# Nanobody replacements at a loop-and-helix surface of ClpS

The surface covered by the binder consisted of a loop and two helical stretches of the ATP-dependent Clp protease adaptor ClpS from a Flavobacteriales bacterium. The binder was a 126-residue nanobody (VHH). All structures and effects on binding described here were computed, not measured.

Target sequence: MFVSDIKQNTKVKTKTKSTQDISARIILFNDEWHTFEEVIDQIILATGYRTAKAQAKTWEVHTKGKSTIYSGDLHKCLNISCILEKIGLSTEVQY

Starting nanobody: EVQLLESGGGLVQAGDSLRLSCAASGRTSSISVNGWFRQAPGKEREFVAAIIVLFGDTYYADSVKGRFTISRDNAKNTVYLQMNSLKPEDTAIYYCAAGDKAFMRVPTGESLYDYWGQGTQVTVSS

Co-folded model of the target and the binder:
Amino acid sequence: MFVSDIKQNTKVKTKTKSTQDISARIILFNDEWHTFEEVIDQIILATGYRTAKAQAKTWEVHTKGKSTIYSGDLHKCLNISCILEKIGLSTEVQY
Amino acid sequence: EVQLLESGGGLVQAGDSLRLSCAASGRTSSISVNGWFRQAPGKEREFVAAIIVLFGDTYYADSVKGRFTISRDNAKNTVYLQMNSLKPEDTAIYYCAAGDKAFMRVPTGESLYDYWGQGTQVTVSS
């Protein structure tokens, strides 16, 4: 039976709740009290990024005053914020 | 436990060029920032130039931008100051400085540097 009156399964919405990581972001702000090495090391600890990426983010914080460290899942953003703030860095989670 | 030795100073005429060198010895692997400062007679010592070792980026006092260039030879642990288009107001004792920590600020403050050379005289006659 290939009559076109077969109901489309349009009510199956697997996306009625957002699971997109881009729903939040974690921003790190510059300060003049930490060394480049302290900030680079803390970003690596918080994110698992390779050194080169952490250096690039740290350089952006220095030159632009702030950097978005990660965009995605809110829980991950909050965890990154927590780790960064353990050494007194200033962060903001935007969602 | 880092020792710094400046060389290359001297007497030159306005418009001339001069290159200063700063050789580091001792625990040189700890150096994260290098700087040049100068002190004219009767004046406070002032920032001239700096280089961040990790990033290689440079900073200059406004009075020397475009005329002076700082550079570093990492293999020789030697920092250079190329001084072009010299003016009588550049006359000063030039000090090499180094710090173990590079803070996330423009590195113009003397307190950011842990080690200092004895200085080399640069005199620019008109």

Residues were numbered sequentially along each chain, not by an antibody scheme. The target loop ran from N30 to T35 and included the acidic E32 and aromatic W33. One helical stretch supplied F36, E37, V39 and I40, and the other Q55, T58, W59, V61 and H62. The nanobody's CDR3 lay along the target loop and reached both helical stretches, while CDR2 met target F36, Q55, W59 and H62.

Each mutant carried one or two replacements in the nanobody and was compared with the baseline, the best design up to that point.

## CDR3 and the target loop

F103L was predicted to be deleterious. Binder F103 had rested against target W33 and T35, whereas leucine reached only T35. The aromatic ring probably provided the breadth needed to meet the tryptophan as well.

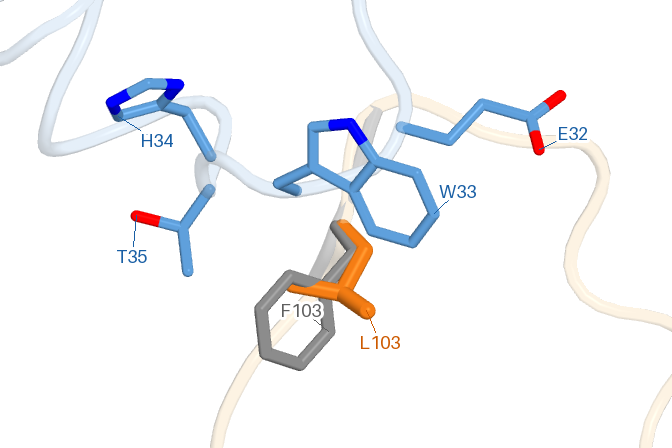
F103L beside target E32, W33, H34 and T35, with the old side chain in gray, the new one in orange and target residues in blue. Only one of the repeated predictions is pictured each time, with dashes for its possible hydrogen bonds; some don't hold up in repeat predictions, and the text doesn't count them.

Together, A102L and F103I were predicted to be severely damaging. Binder A102 had sat against target F36, their backbones joined by a hydrogen bond, but the mutant could not be placed reliably. Crowding at this close approach or loss of the neighbouring F103 ring could have been responsible.

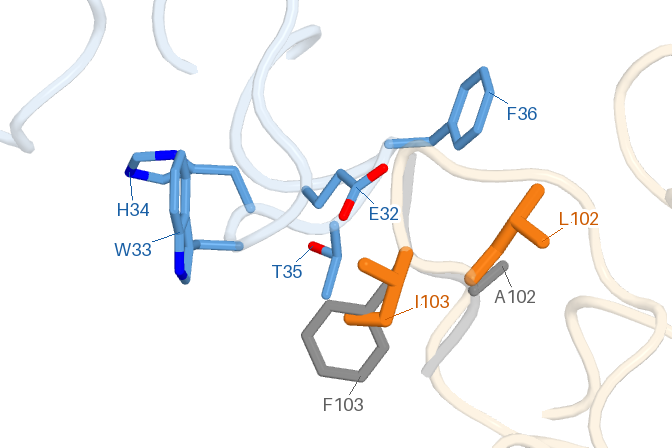
A102L and F103I with target residues E32 through F36.

R105P was predicted to impair binding greatly. Binder R105 had lain against target E32 and hydrogen-bonded to its backbone, and no dependable pose emerged with proline. Proline cannot donate that bond, and its ring may also have restricted the shape of CDR3.

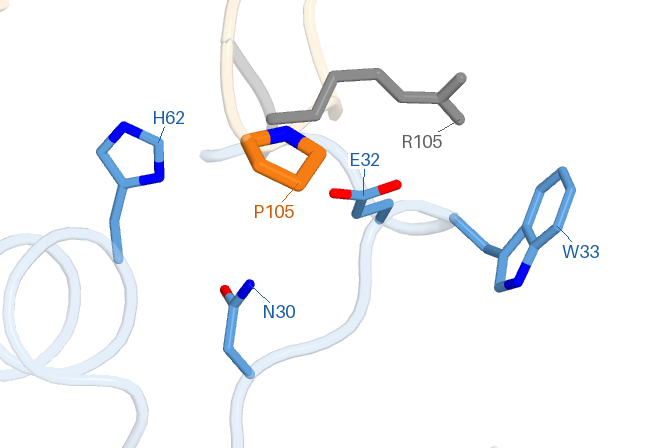
R105P laid onto the baseline pose, with target N30, E32, W33 and H62.

The prediction for M104Y was strongly deleterious. Binder M104 had nestled among target F36, V39, T58, V61 and H62, while its backbone hydrogen-bonded to target N30 and the backbone of H34. The mutant's binding mode was uncertain, plausibly because a rigid ring could not fit a pocket suited to flexible methionine.

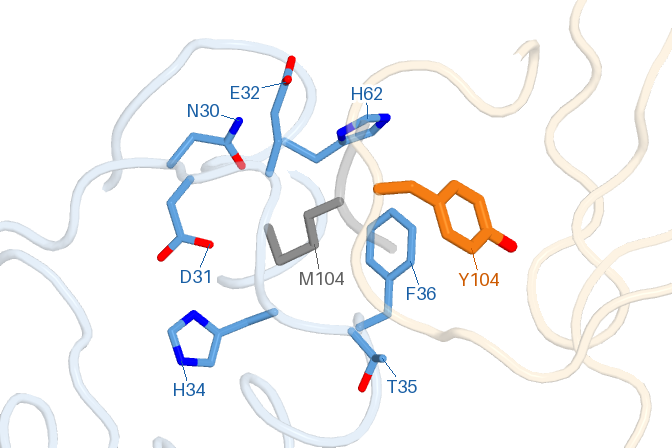
M104Y superimposed on the baseline pose, with target residues including N30, H34, F36 and H62.

The mutant combining S32Y in CDR1 with K101T was predicted to be highly damaging. Binder S32 had made no steady target contact, and K101 had leaned on target T35. With no trustworthy pose, the effect of adding a bulky ring could not be separated from that of removing the long lysine chain.

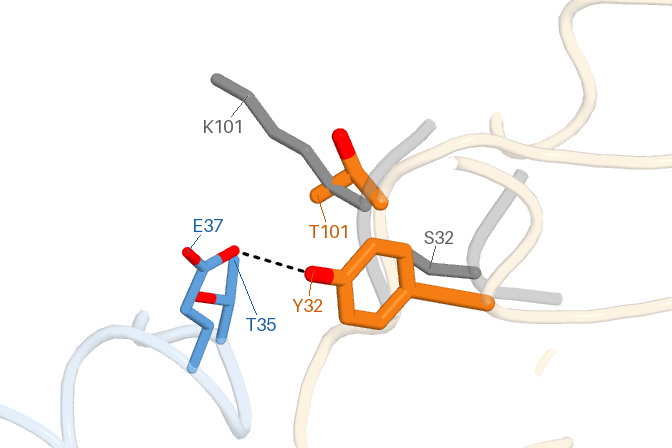
S32Y and K101T with target T35 and E37.

A102K was predicted to impair binding severely. The baseline's packing and backbone hydrogen bond with target F36 gave way to a poorly defined complex. Both larger residues tried at binder position 102 accompanied large losses, suggesting little spare room, although only lysine was tested alone.

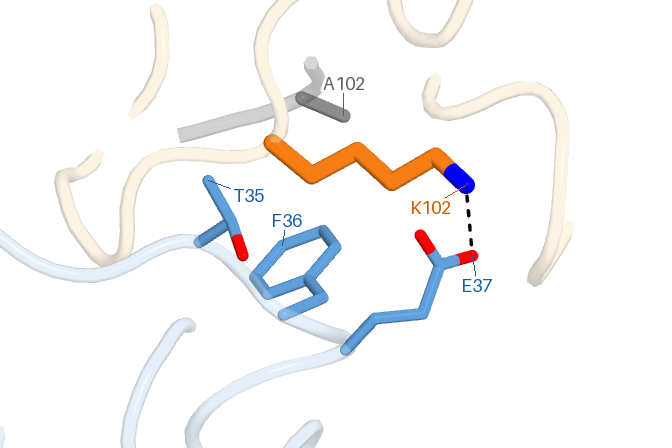
A102K beside target T35, F36 and E37.

For R105Y, the predicted effect was strongly deleterious. No convincing arrangement replaced the one in which arginine bonded to the backbone of target E32. Tyrosine can donate a hydrogen bond, but it may have lacked the flexibility or charge suited to this acidic edge.

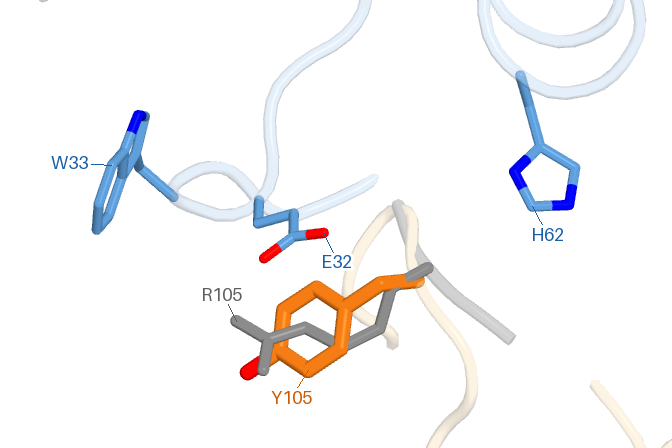
R105Y with target E32, W33 and H62.

## CDR2 and CDR3 around target H62

Pairing Y59W with R105L was predicted to be very damaging. Binder Y59 had hydrogen-bonded to target H62, and R105 to the backbone of target E32. Both original bonding groups were removed and the nanobody's placement became uncertain, so neither replacement could be blamed alone.

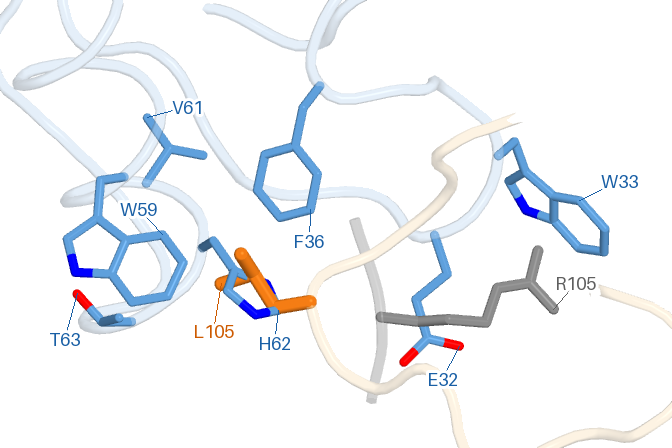
R105L laid onto the baseline pose, with target residues including E32, W33, W59 and H62.

Y59F was predicted to impair binding. Without the hydroxyl, the binder's ring lost its hydrogen bond to target H62 and only grazed that residue. Because the two side chains differ by just this group, the result pointed to a useful polar contact.

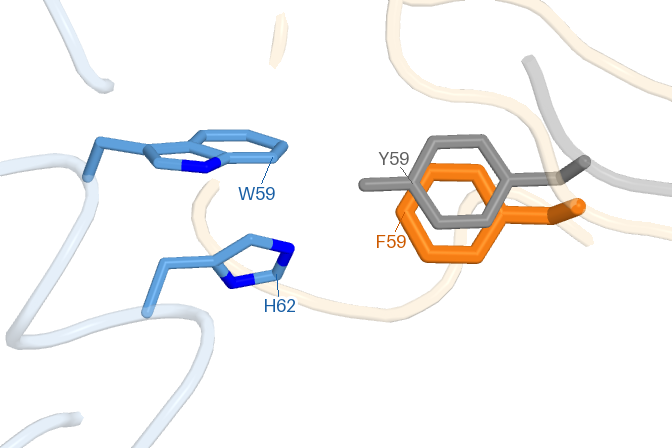
Y59F beside target W59 and H62.

L54I combined with F103L was predicted to be deleterious. At binder position 54, isoleucine brushed target I40 and Q55 just as leucine had, while L103 again retained target T35 but lost W33. The earlier single mutant suggested that F103L could account for the decline, leaving the effect of L54I unresolved.

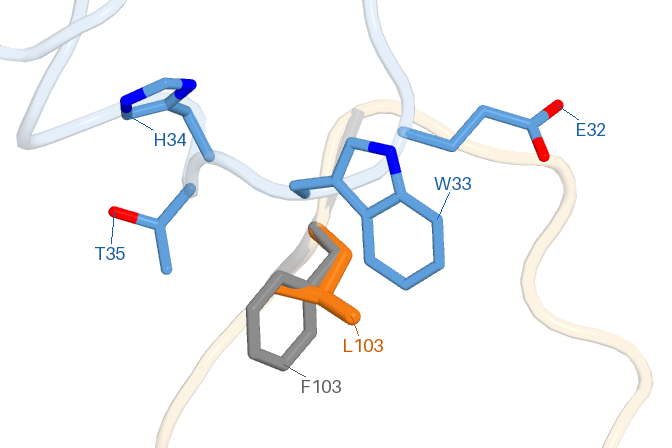
F103L with target E32, W33, H34 and T35.

A severely damaging effect was predicted for Y59A. Alanine removed the ring along with the hydroxyl that had bonded to target H62, and the complex could no longer be modelled with confidence. The milder loss with phenylalanine implied that the ring itself also mattered, perhaps by supporting the neighbouring binder loops.

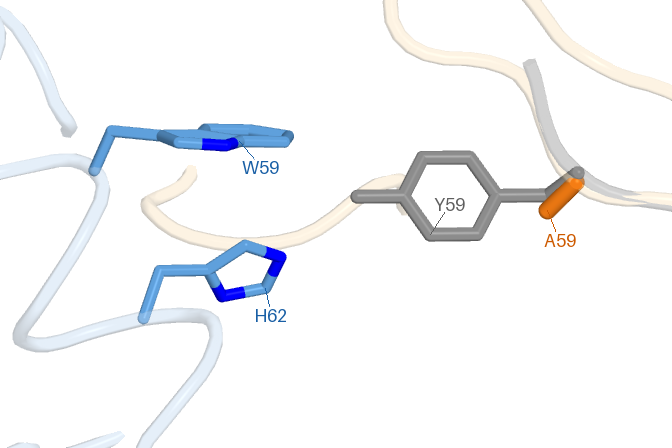
Y59A overlaid on the baseline pose, with target W59 and H62.

The double replacement D57V and R105E was predicted to be damaging. Binder V57 kept the aspartate's contact with target W59. Binder E105 still lay against target E32, but it lost the backbone hydrogen bond and brought two negative charges together. Repulsion was a plausible cost, although it was not isolated from D57V. The contacts did not explain why this mutant suffered less than the others lacking R105.

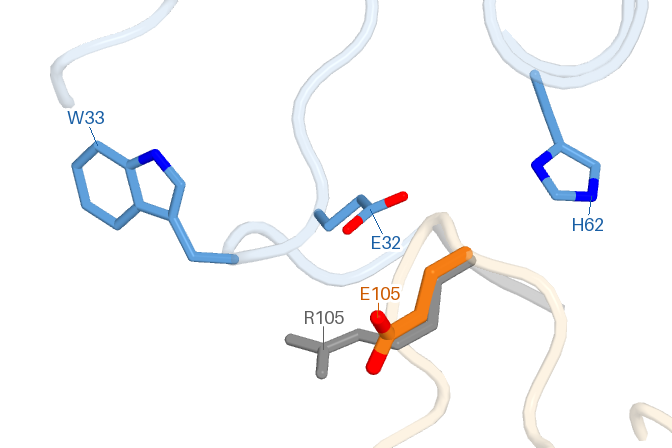
R105E beside target E32, W33 and H62.

M104L was predicted to be deleterious. Leucine preserved the backbone bond with target H34 and contacted T35, F36 and V39, but lost the bond to N30 and the packing with T58, V61 and H62. Taken with M104Y, this suggested that hydrophobicity was not enough, and that spanning both helical stretches required a long, unbranched side chain. The starting design remained the baseline.

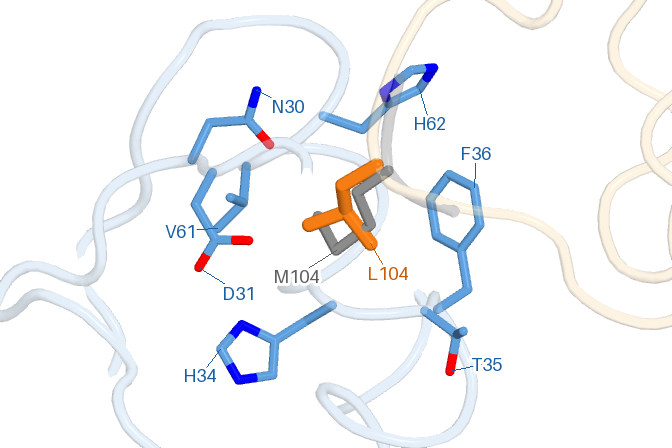
M104L with target residues including N30, H34, F36, V61 and H62.

## The edge at target T35 and E37

S32K was predicted to be beneficial, and this mutant became the baseline. Where the binder's serine had made no lasting contact, lysine lay against target E37 and formed a salt bridge with it. Its length and positive charge apparently brought CDR1 into the interface through a charge pairing that the earlier tyrosine could not have offered.

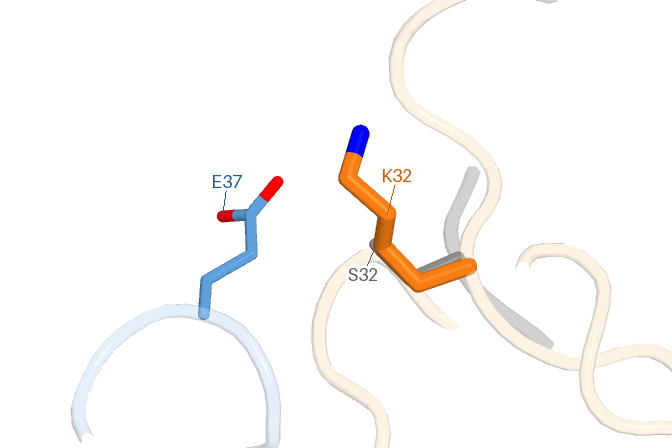
S32K beside target E37.

K101R was predicted to be neutral and was not carried forward. Arginine rested on target T35 as lysine had, suggesting that either long, positively charged side chain could serve at this binder position.

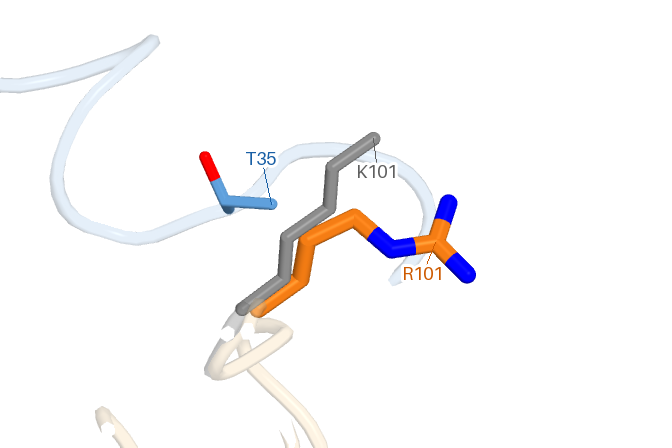
K101R beside target T35.

## CDR2 against target Q55 and W59

Together, F55Y and D57Q were predicted to improve binding, and both joined K32 in the baseline. Binder Y55 preserved the ring's contacts with target F36, Q55 and W59 and added a hydrogen bond to the backbone of Q55. Binder Q57 met target W59 as aspartate had. The new bond offered one explanation, but removal of the negative charge might also have contributed, and neither replacement was tested alone.

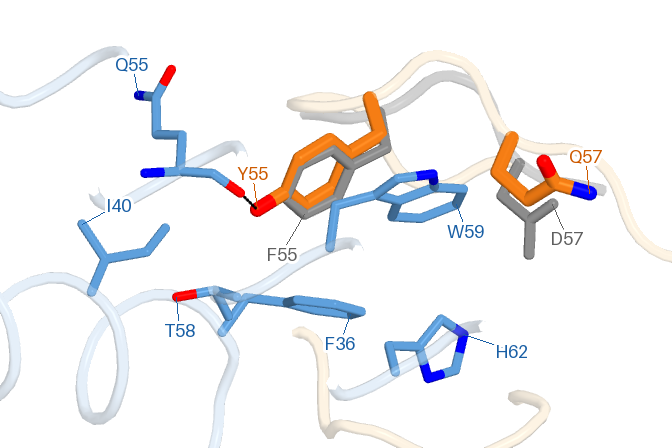
F55Y and D57Q with target residues including F36, Q55 and W59.

L54V was predicted to be damaging, so leucine was kept. Binder L54 had lightly touched target I40 and Q55, whereas the shorter valine retained only a glancing contact with Q55. Reach may have mattered, although such faint contacts gave only a weak explanation.

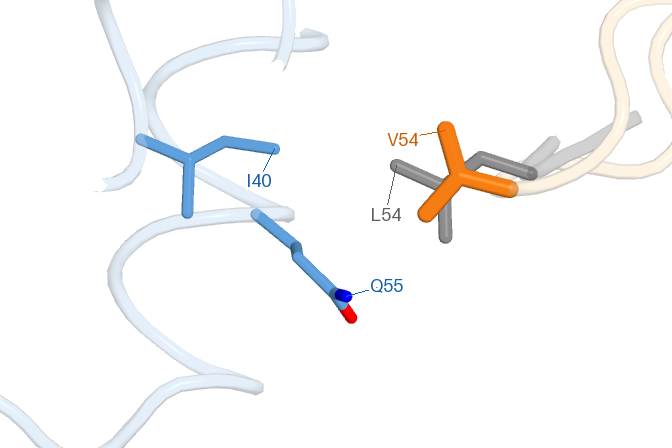
L54V with target I40 and Q55.

Q57G was predicted to be advantageous and was adopted. Glycine gave up most of the contact with target W59, while elsewhere binder R105 gained a salt bridge with target E32. The local contacts did not explain the improvement. Glycine's backbone freedom may have let the nanobody settle differently against the target.

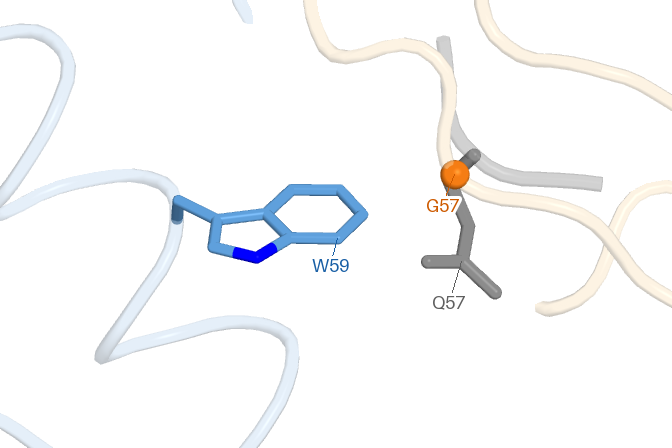
Q57G beside target W59.

## The interface as a whole

The best design carried S32K, F55Y and D57G relative to the start, the last by way of glutamine. It was predicted to bind far better than the starting nanobody, and its interface was modelled with confidence.

Final nanobody: EVQLLESGGGLVQAGDSLRLSCAASGRTSSIKVNGWFRQAPGKEREFVAAIIVLYGGTYYADSVKGRFTISRDNAKNTVYLQMNSLKPEDTAIYYCAAGDKAFMRVPTGESLYDYWGQGTQVTVSS

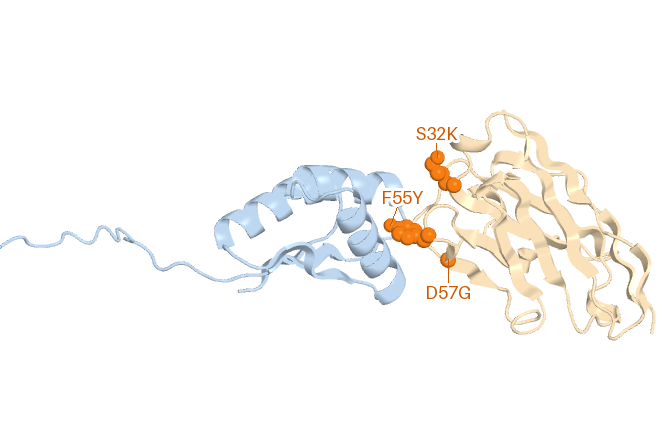
The final complex, with the target in pale blue, the binder in pale orange and the side chains that differ from the start as orange spheres.

The predictions favored a CDR3 that fitted closely along the target loop, with backbone hydrogen bonds to target N30, H34 and F36. Its preferred side chains were a small alanine at 102, an aromatic ring at 103 over target W33 to T35, and a flexible methionine at 104 reaching both helical stretches. Lysine and arginine served about equally at binder position 101. The target's acidic residues were best met by long, positive side chains, with binder K32 pairing with target E37 and binder R105 with target E32.

In CDR2, the predictions favored tyrosine at 59 for its hydrogen bond to target H62, leucine over valine at 54, and glycine over glutamine at 57. Binder I52, which was never varied, and Y55 both lay against target F36. Y55 also bonded to the target backbone, although its advantage appeared only in a double mutant. The changes to avoid, on these predictions, were a larger side chain at binder position 102, a branched or aromatic one at 104, loss of the ring at 103, loss of the hydroxyl or ring at 59, and removal of the arginine at 105.